Student: The target is a PTS EIIA type-2 domain-containing protein from Bacteria candidate phyla.

Target sequence: MEILDILHPQCVNLNLKAKTKNELFEEMVDMMAAAGLLTNKKTALAAVKEREKLMSTGIGDGVAIPHAKCNAAEHLVAAFGRTGTGINYQSLDDEPVYLIFLLVTPESESSPHVKALARISRLLKHKFLRQSLLEAKTAQEVLDIIRDEDRRI

Starting nanobody, numbered sequentially: QVQLVESGGGLVQAGGSLRLSCAASGFDSDYPVYGWYRQAPGKEREFVAAINIILEKTYYADSVKGRFTISRDNAKNTVYLQMNSLKPEDTAVYYCAVGAVPLSPVPEEYDYWGQGTQVTVSS

This is the structural model for those sequences.
């Protein structure tokens, strides 16, 4: 699977307005719903919040991967977001978060869920990629950057 | 494919120490996190400690912070959990795991798990 199979162009936001972690979840889930990718926005938001309570999905180096398995989409879908001000996310390294991949996966798609999380995390381990995403000026640039790096790994 | 084998468990008196080992073989260098989790009978699997080899950071559950130390020997491809000042509450099966998102009790968020090693702390 390639990441662009699950990341829709309409779900790329380079200028998130959220100031808190919960506002971030709301803003990103709202974007996915507006793109027609969710069958139940309320269920998706609740599931992401519940998963976050178990342990922070802020994986370090300014990156978070909020996610949930819930029946709020017909297929695994992702969204990308960026904020310039940083969000206090209670990440594992105690640093603010600037780059966010949010993932919603139907309960029936357990294997794709794990593989997508692993692949997104591997992609974002590269400092050059994170810097390129921080400097991207358009949604298409984000998609191109992700596509090129995803195909190399 | 990755295989994880835990060792070093056993019976120890409260206040004692144990060192757990997690030997990894068949390893793909792309997994950034090695973690230790534990599960007491009738309870949910809980996070203990993790080391992220990409970020070069360690993380600990509050209940073990200051008592447990996670480390890795790159030459041996082995992750260790040094457990000091053990308490009866630390009694559990301890599991080693690898994945991309280290801090979840949900098995589907980790690609590989060991079979577990029993730690029993007598009072």
């Amino acid at each position: 699977m390639e990441i662009l199979d699950i990341l829709h162009p309409q779900c790329v936001n380079l200028n998130l307005k959220a100031k808190t972690k919960n506002e971030l979840f709301e803003e990103m889930v709202d974007m996915m719903a507006a793109a027609g990718l969710l069958t139940n926005k309320k269920t998706a938001l609740a599931a992401v919040k519940e998963r976050e309570k178990l342990m922070s999905t802020g994986i370090g180096d300014g990156v978070a991967i909020p996610h949930a398995k819930c029946n709020a989409a017909e297929h695994l879908v992702a969204a990308f977001g960026r904020t310039g001000t940083g969000i206090n996310y209670q990440s594992l390294d105690d640093e603010p978060v600037y780059l966010i991949f949010l993932l919603v996966t139907p309960e029936s798609e357990s294997s794709p869920h794990v593989k997508a999380l692993a692949r997104i995390s591997r992609l974002l381990k590269h400092k050059f990629l994170r810097q390129s995403l921080l400097e991207a000026k358009t949604a298409q640039e984000v998609l191109d950057i992700i596509r090129d790096e995803d195909r190399r790994i | 494919q990755v295989q994880l084998v835990e060792s070093g468990g056993g019976l120890v008196q409260a206040g004692g120490s144990l060192r757990l080992s997690c030997a990894a073989s068949g390893f793909d260098s792309d997994y950034p996190v090695y973690g230790w989790y534990r599960q007491a009978p009738g309870k949910e699997r809980e996070f203990v400690a993790a080391i992220n080899i990409i970020l070069e950071k360690t993380y600990y559950a509050d209940s073990v912070k200051g008592r447990f130390t996670i480390s890795r020997d790159n030459a041996k491809n082995t992750v260790y959990l040094q457990m000091n000042s053990l308490k009866p509450e630390d009694t559990a099966v301890y599991y080693c795991a690898v994945g991309a998102v280290p801090l979840s009790p949900v098995p589907e968020e980790y690609d590989y798990w060991g079979q577990g090693t029993q730690v029993t702390v007598s009072s």

Tutor: All the structures and outcomes here are computed predictions, with no experimental check.

Student: What does A100P/V106I do in the nanobody's CDR3?

Tutor: The modelled interface improves, making this the parent. P100 keeps alanine's contacts with target L117 and A118 and its backbone hydrogen bond to S121, and adds V114. I106 reaches target R51 and L54, where valine had no steady partner. The pose shifts too: binder Y31 meets A118, D111 forms a salt bridge with K115, and I54 leaves K125. Fuller nonpolar contact probably helps, though the changes share the credit.

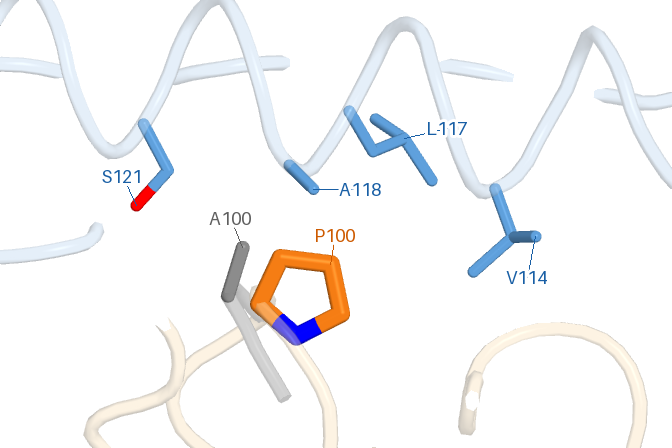
A100P beside target V114, L117, A118 and S121, with the old side chain gray, the new one orange and target residues blue. Each close-up shows one of several predicted models, with close polar atoms joined by dashes; some don't hold up in repeat predictions, and the text doesn't count them.

Student: What about P32K/K57F, in CDR1 and CDR2?

Tutor: Predicted affinity decreases sharply, and no reliable pose emerges. Binder K57 hydrogen-bonds to the backbone of target L92, which phenylalanine's side chain cannot do. P32 has no steady contact but may shape its loop. Either change could be responsible.

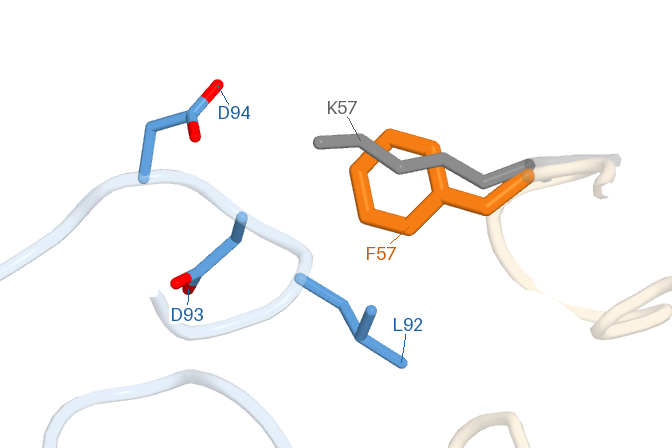
K57F laid onto the parent's pose, near target L92, D93 and D94.

Student: And D30N/P102D?

Tutor: The pair is predicted to be strongly deleterious, leaving the binder's placement uncertain. Asparagine lacks the charge behind D30's salt bridge to target R122. Meanwhile, aspartate puts a charge where P102 rests against the hydrophobic target residues I59 and L92. Both are plausible costs.

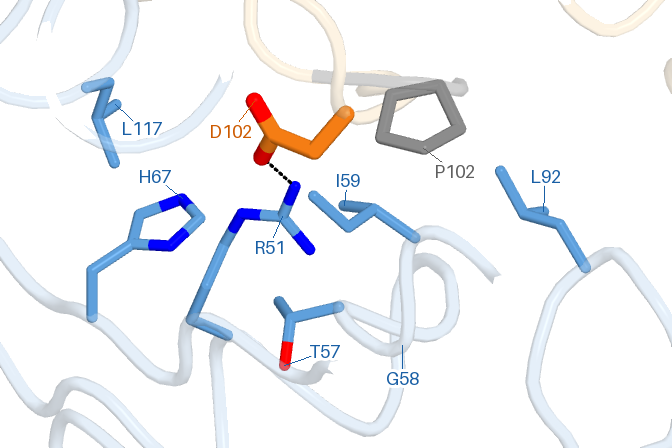
P102D with nearby target residues, including I59, H67 and L92.

Student: How does Y59F/D111N fare?

Tutor: It is predicted to be neutral, so the parent stays. In CDR2, F59 meets target M55, where the parent's tyrosine has no steady contact. In CDR3, N111 keeps V114 but loses aspartate's salt bridge to K115. The gain may offset the loss, or both may matter little.

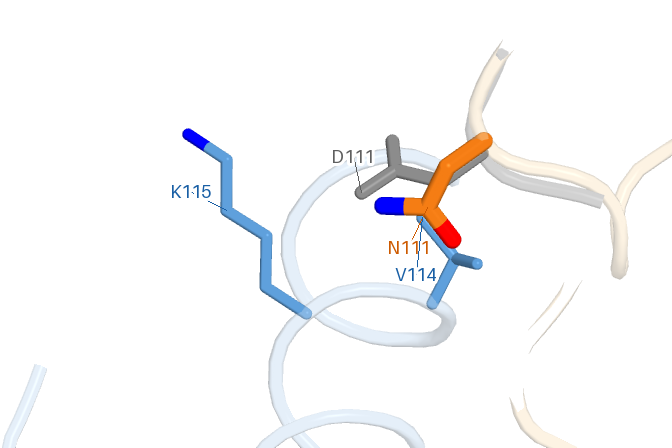
D111N beside target V114 and K115.

Student: What happens with P105L/Y112F?

Tutor: The modelled interface deteriorates, and the pose becomes uncertain. In the parent's CDR3, P105 lies against target M55 and Y112 only grazes K115. Losing proline's rigidity might unsettle the loop, but I cannot separate that from losing tyrosine's hydroxyl.

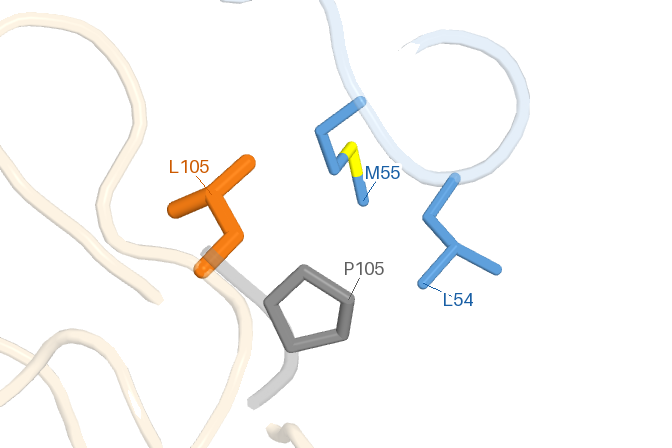
P105L laid onto the parent's pose, near target L54 and M55.

Student: And E108L alone?

Tutor: Predicted affinity decreases greatly, with no dependable pose. Binder E108 merely brushes target K69 and V114, so its contacts hardly explain this. Perhaps leucine is poorly suited to an exposed edge beside a lysine.

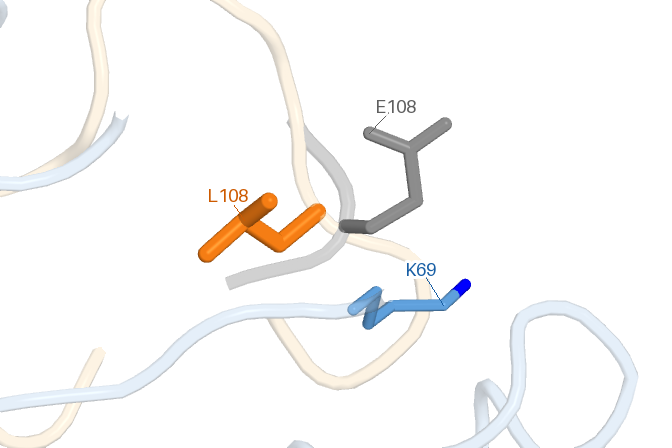
E108L laid onto the parent's pose, near target K69.

Student: What does D30Q/E109G do?

Tutor: The modelled interface deteriorates severely, and the binder has no clear placement. Two charges go at once: D30 pairs with target R122, while E109 in CDR3 forms a salt bridge with R51 and a hydrogen bond with H67. Glycine could also loosen the loop.

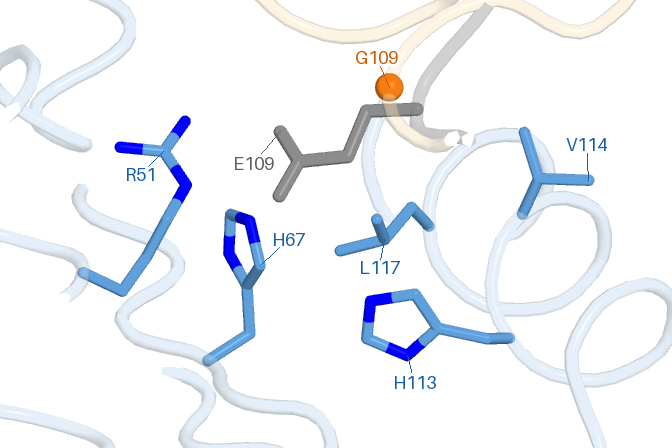
E109G laid onto the parent's pose, near target residues including R51 and H67.

Student: What about L103F/I106V?

Tutor: This step is predicted to be deleterious. Binder L103 touches both M55 and L92 on the target, whereas phenylalanine keeps only M55. Back at valine, position 106 loses R51 and scarcely reaches L54. Binder D111 also loses its bridge to K115. This partly undoes the first step, suggesting that the aliphatic pair fits better.

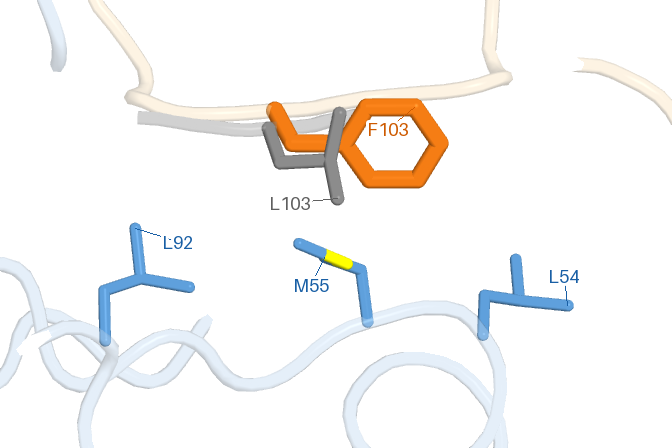
L103F beside target L54, M55 and L92.

Student: And P100W?

Tutor: Predicted affinity decreases, and no convincing pose remains. Binder P100 sits against the target helix bearing V114, L117 and A118. Since alanine and proline both fit there, tryptophan is probably too bulky.

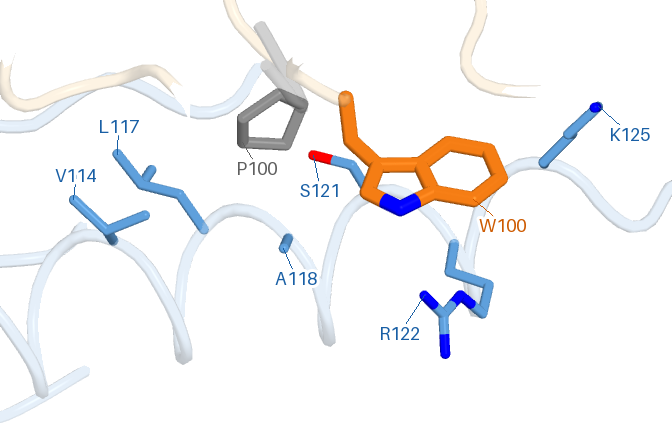
P100W with target residues including V114, L117, A118 and S121.

Student: How about I106T/E109Y?

Tutor: Together they are predicted to be highly deleterious, and the pose is unresolved. Threonine is shorter and more polar than the isoleucine lying against target R51 and L54. Tyrosine cannot replace E109's salt bridge to R51. Both changes may therefore weaken the hold on the same arginine.

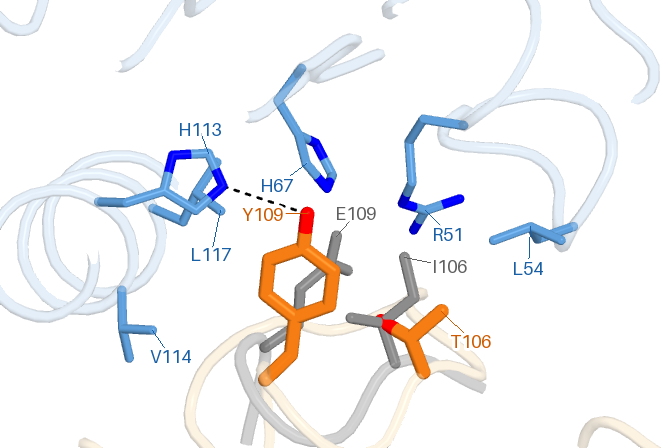
I106T/E109Y with target residues including R51, L54 and H67.

Student: What does E109L do by itself?

Tutor: Predicted affinity decreases steeply, again without a trustworthy pose. This isolates position 109. Leucine offers bulk, but neither a charge for target R51 nor a side-chain hydrogen bond to H67. With the glycine and tyrosine variants, it suggests that the carboxylate is what matters.

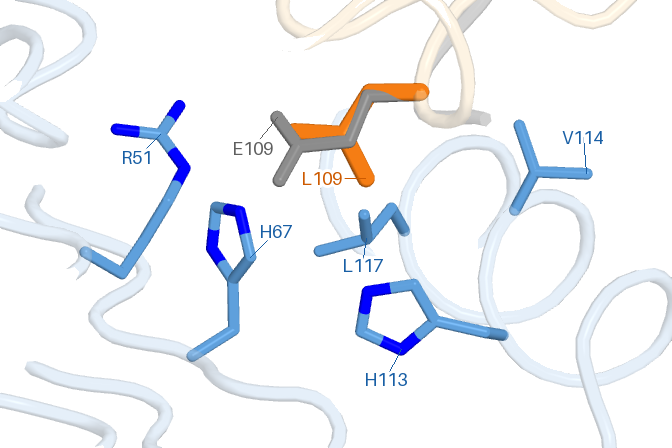
E109L laid onto the parent's pose, near target residues including R51 and H67.

Student: And K57S/P102V?

Tutor: The modelled interface is about as good as before, so the parent stays. Binder S57 loses lysine's hydrogen bond and only skims target L92. V102 keeps I59 and trades L92 for target T57 and H67. Binder L103 gains a backbone hydrogen bond to R51, while I106 loses contact with that arginine. So K57's bond is dispensable in this combination, and valine may suit position 102 because it remains small and nonpolar.

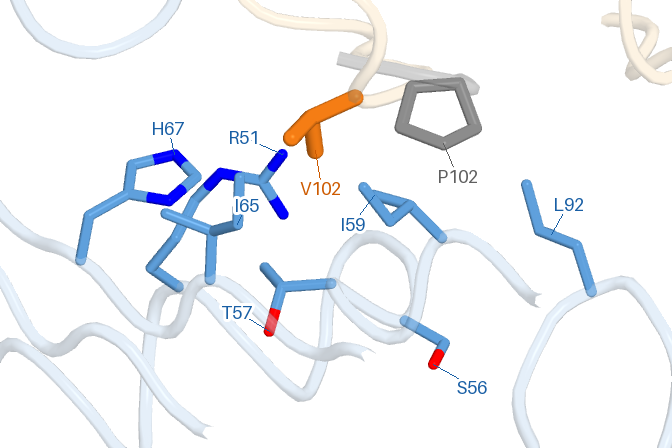
P102V with target residues including T57, I59, H67 and L92.

Student: What about P107E, in CDR3?

Tutor: Predicted affinity increases, and this becomes the parent. Neither residue touches the target steadily, so contacts do not explain the gain. A different loop shape or added negative charge might contribute.

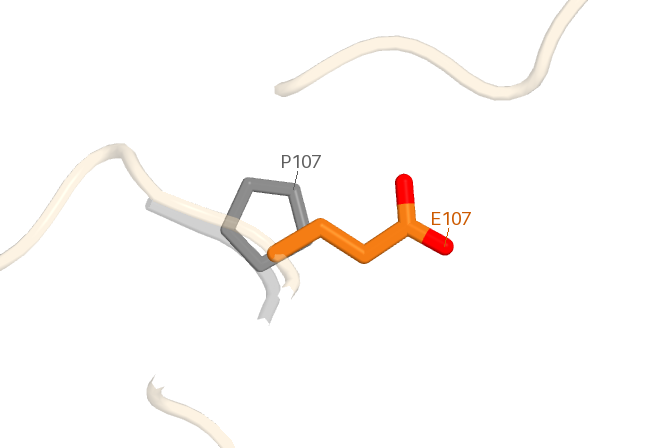
P107E, with no target residue close enough to be drawn.

Student: How does D28F/V101L fare?

Tutor: It is predicted to be beneficial, and both changes are kept. In CDR1, D28 has a marginal contact with target R122, and F28 has no steady partner. In CDR3, L101 touches target H67 as valine did, and binder P105 regains contact with M55. The longer leucine may seat the loop better, but neither change is isolated.

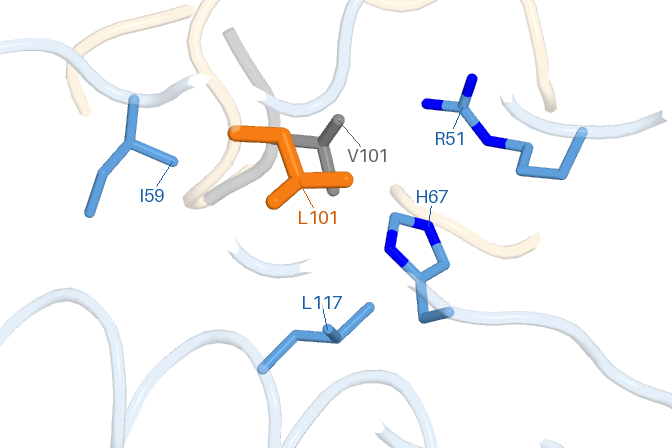
V101L among target R51, I59, H67 and L117.

Student: And V33N/E108S?

Tutor: The modelled interface improves, so these are carried forward too. Position 33 in CDR1 has no steady target contact either way. S108, like glutamate, lightly brushes target K69, S110, H113 and V114, so the contacts offer no explanation. Given the leucine result, position 108 may prefer a polar residue without needing a charge, although V33N could supply the gain.

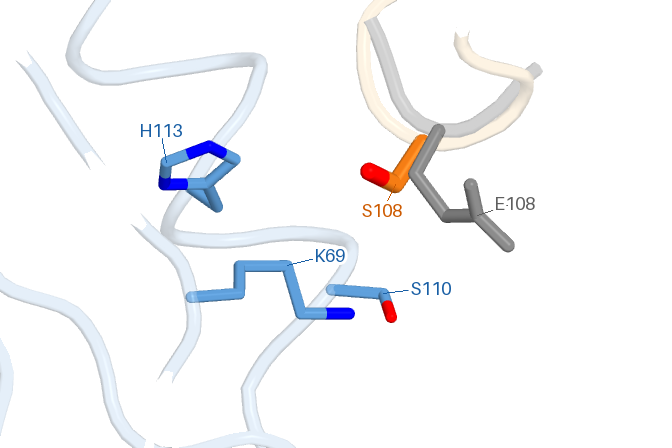
E108S near target K69, S110 and H113.

Student: Which design is best overall?

Tutor: The one combining D28F/V33N/A100P/V101L/V106I/P107E/E108S. Its predicted affinity is far higher than the starting design's, and its interface is modelled with confidence.

Final sequence: QVQLVESGGGLVQAGGSLRLSCAASGFFSDYPNYGWYRQAPGKEREFVAAINIILEKTYYADSVKGRFTISRDNAKNTVYLQMNSLKPEDTAVYYCAVGPLPLSPIESEYDYWGQGTQVTVSS

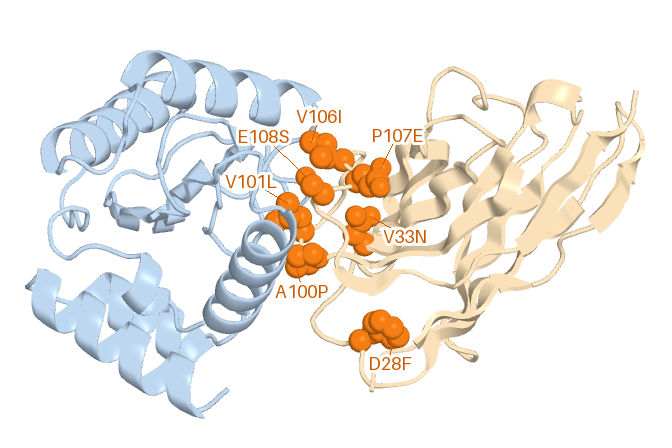
The whole final complex, with the target pale blue, the binder pale orange and side chains that differ from the start as orange spheres.

Student: What does this target want from a binder?

Tutor: The predictions favor a largely nonpolar CDR3 supported by acidic residues. Binder position 100 should be compact, against target V114, L117 and A118, with L101 alongside, touching L117 in the final model. Position 102 suits a small nonpolar side chain at I59. L103 spans M55 and L92, P105 meets M55, and I106 covers R51 and L54.

Among the charges, E109 has the clearest support, pairing with target R51 and hydrogen-bonding to H67. D30 at target R122 looks worth keeping, though it is only ever changed alongside another residue. D111's bridge to K115 and K57's bond to L92 appear more negotiable.

The predictions argue against removing the carboxylate at 109, or placing tryptophan at 100 or leucine at 108. Paired changes also suggest caution with a charge at 102, phenylalanine at 103 and a shorter side chain at 106.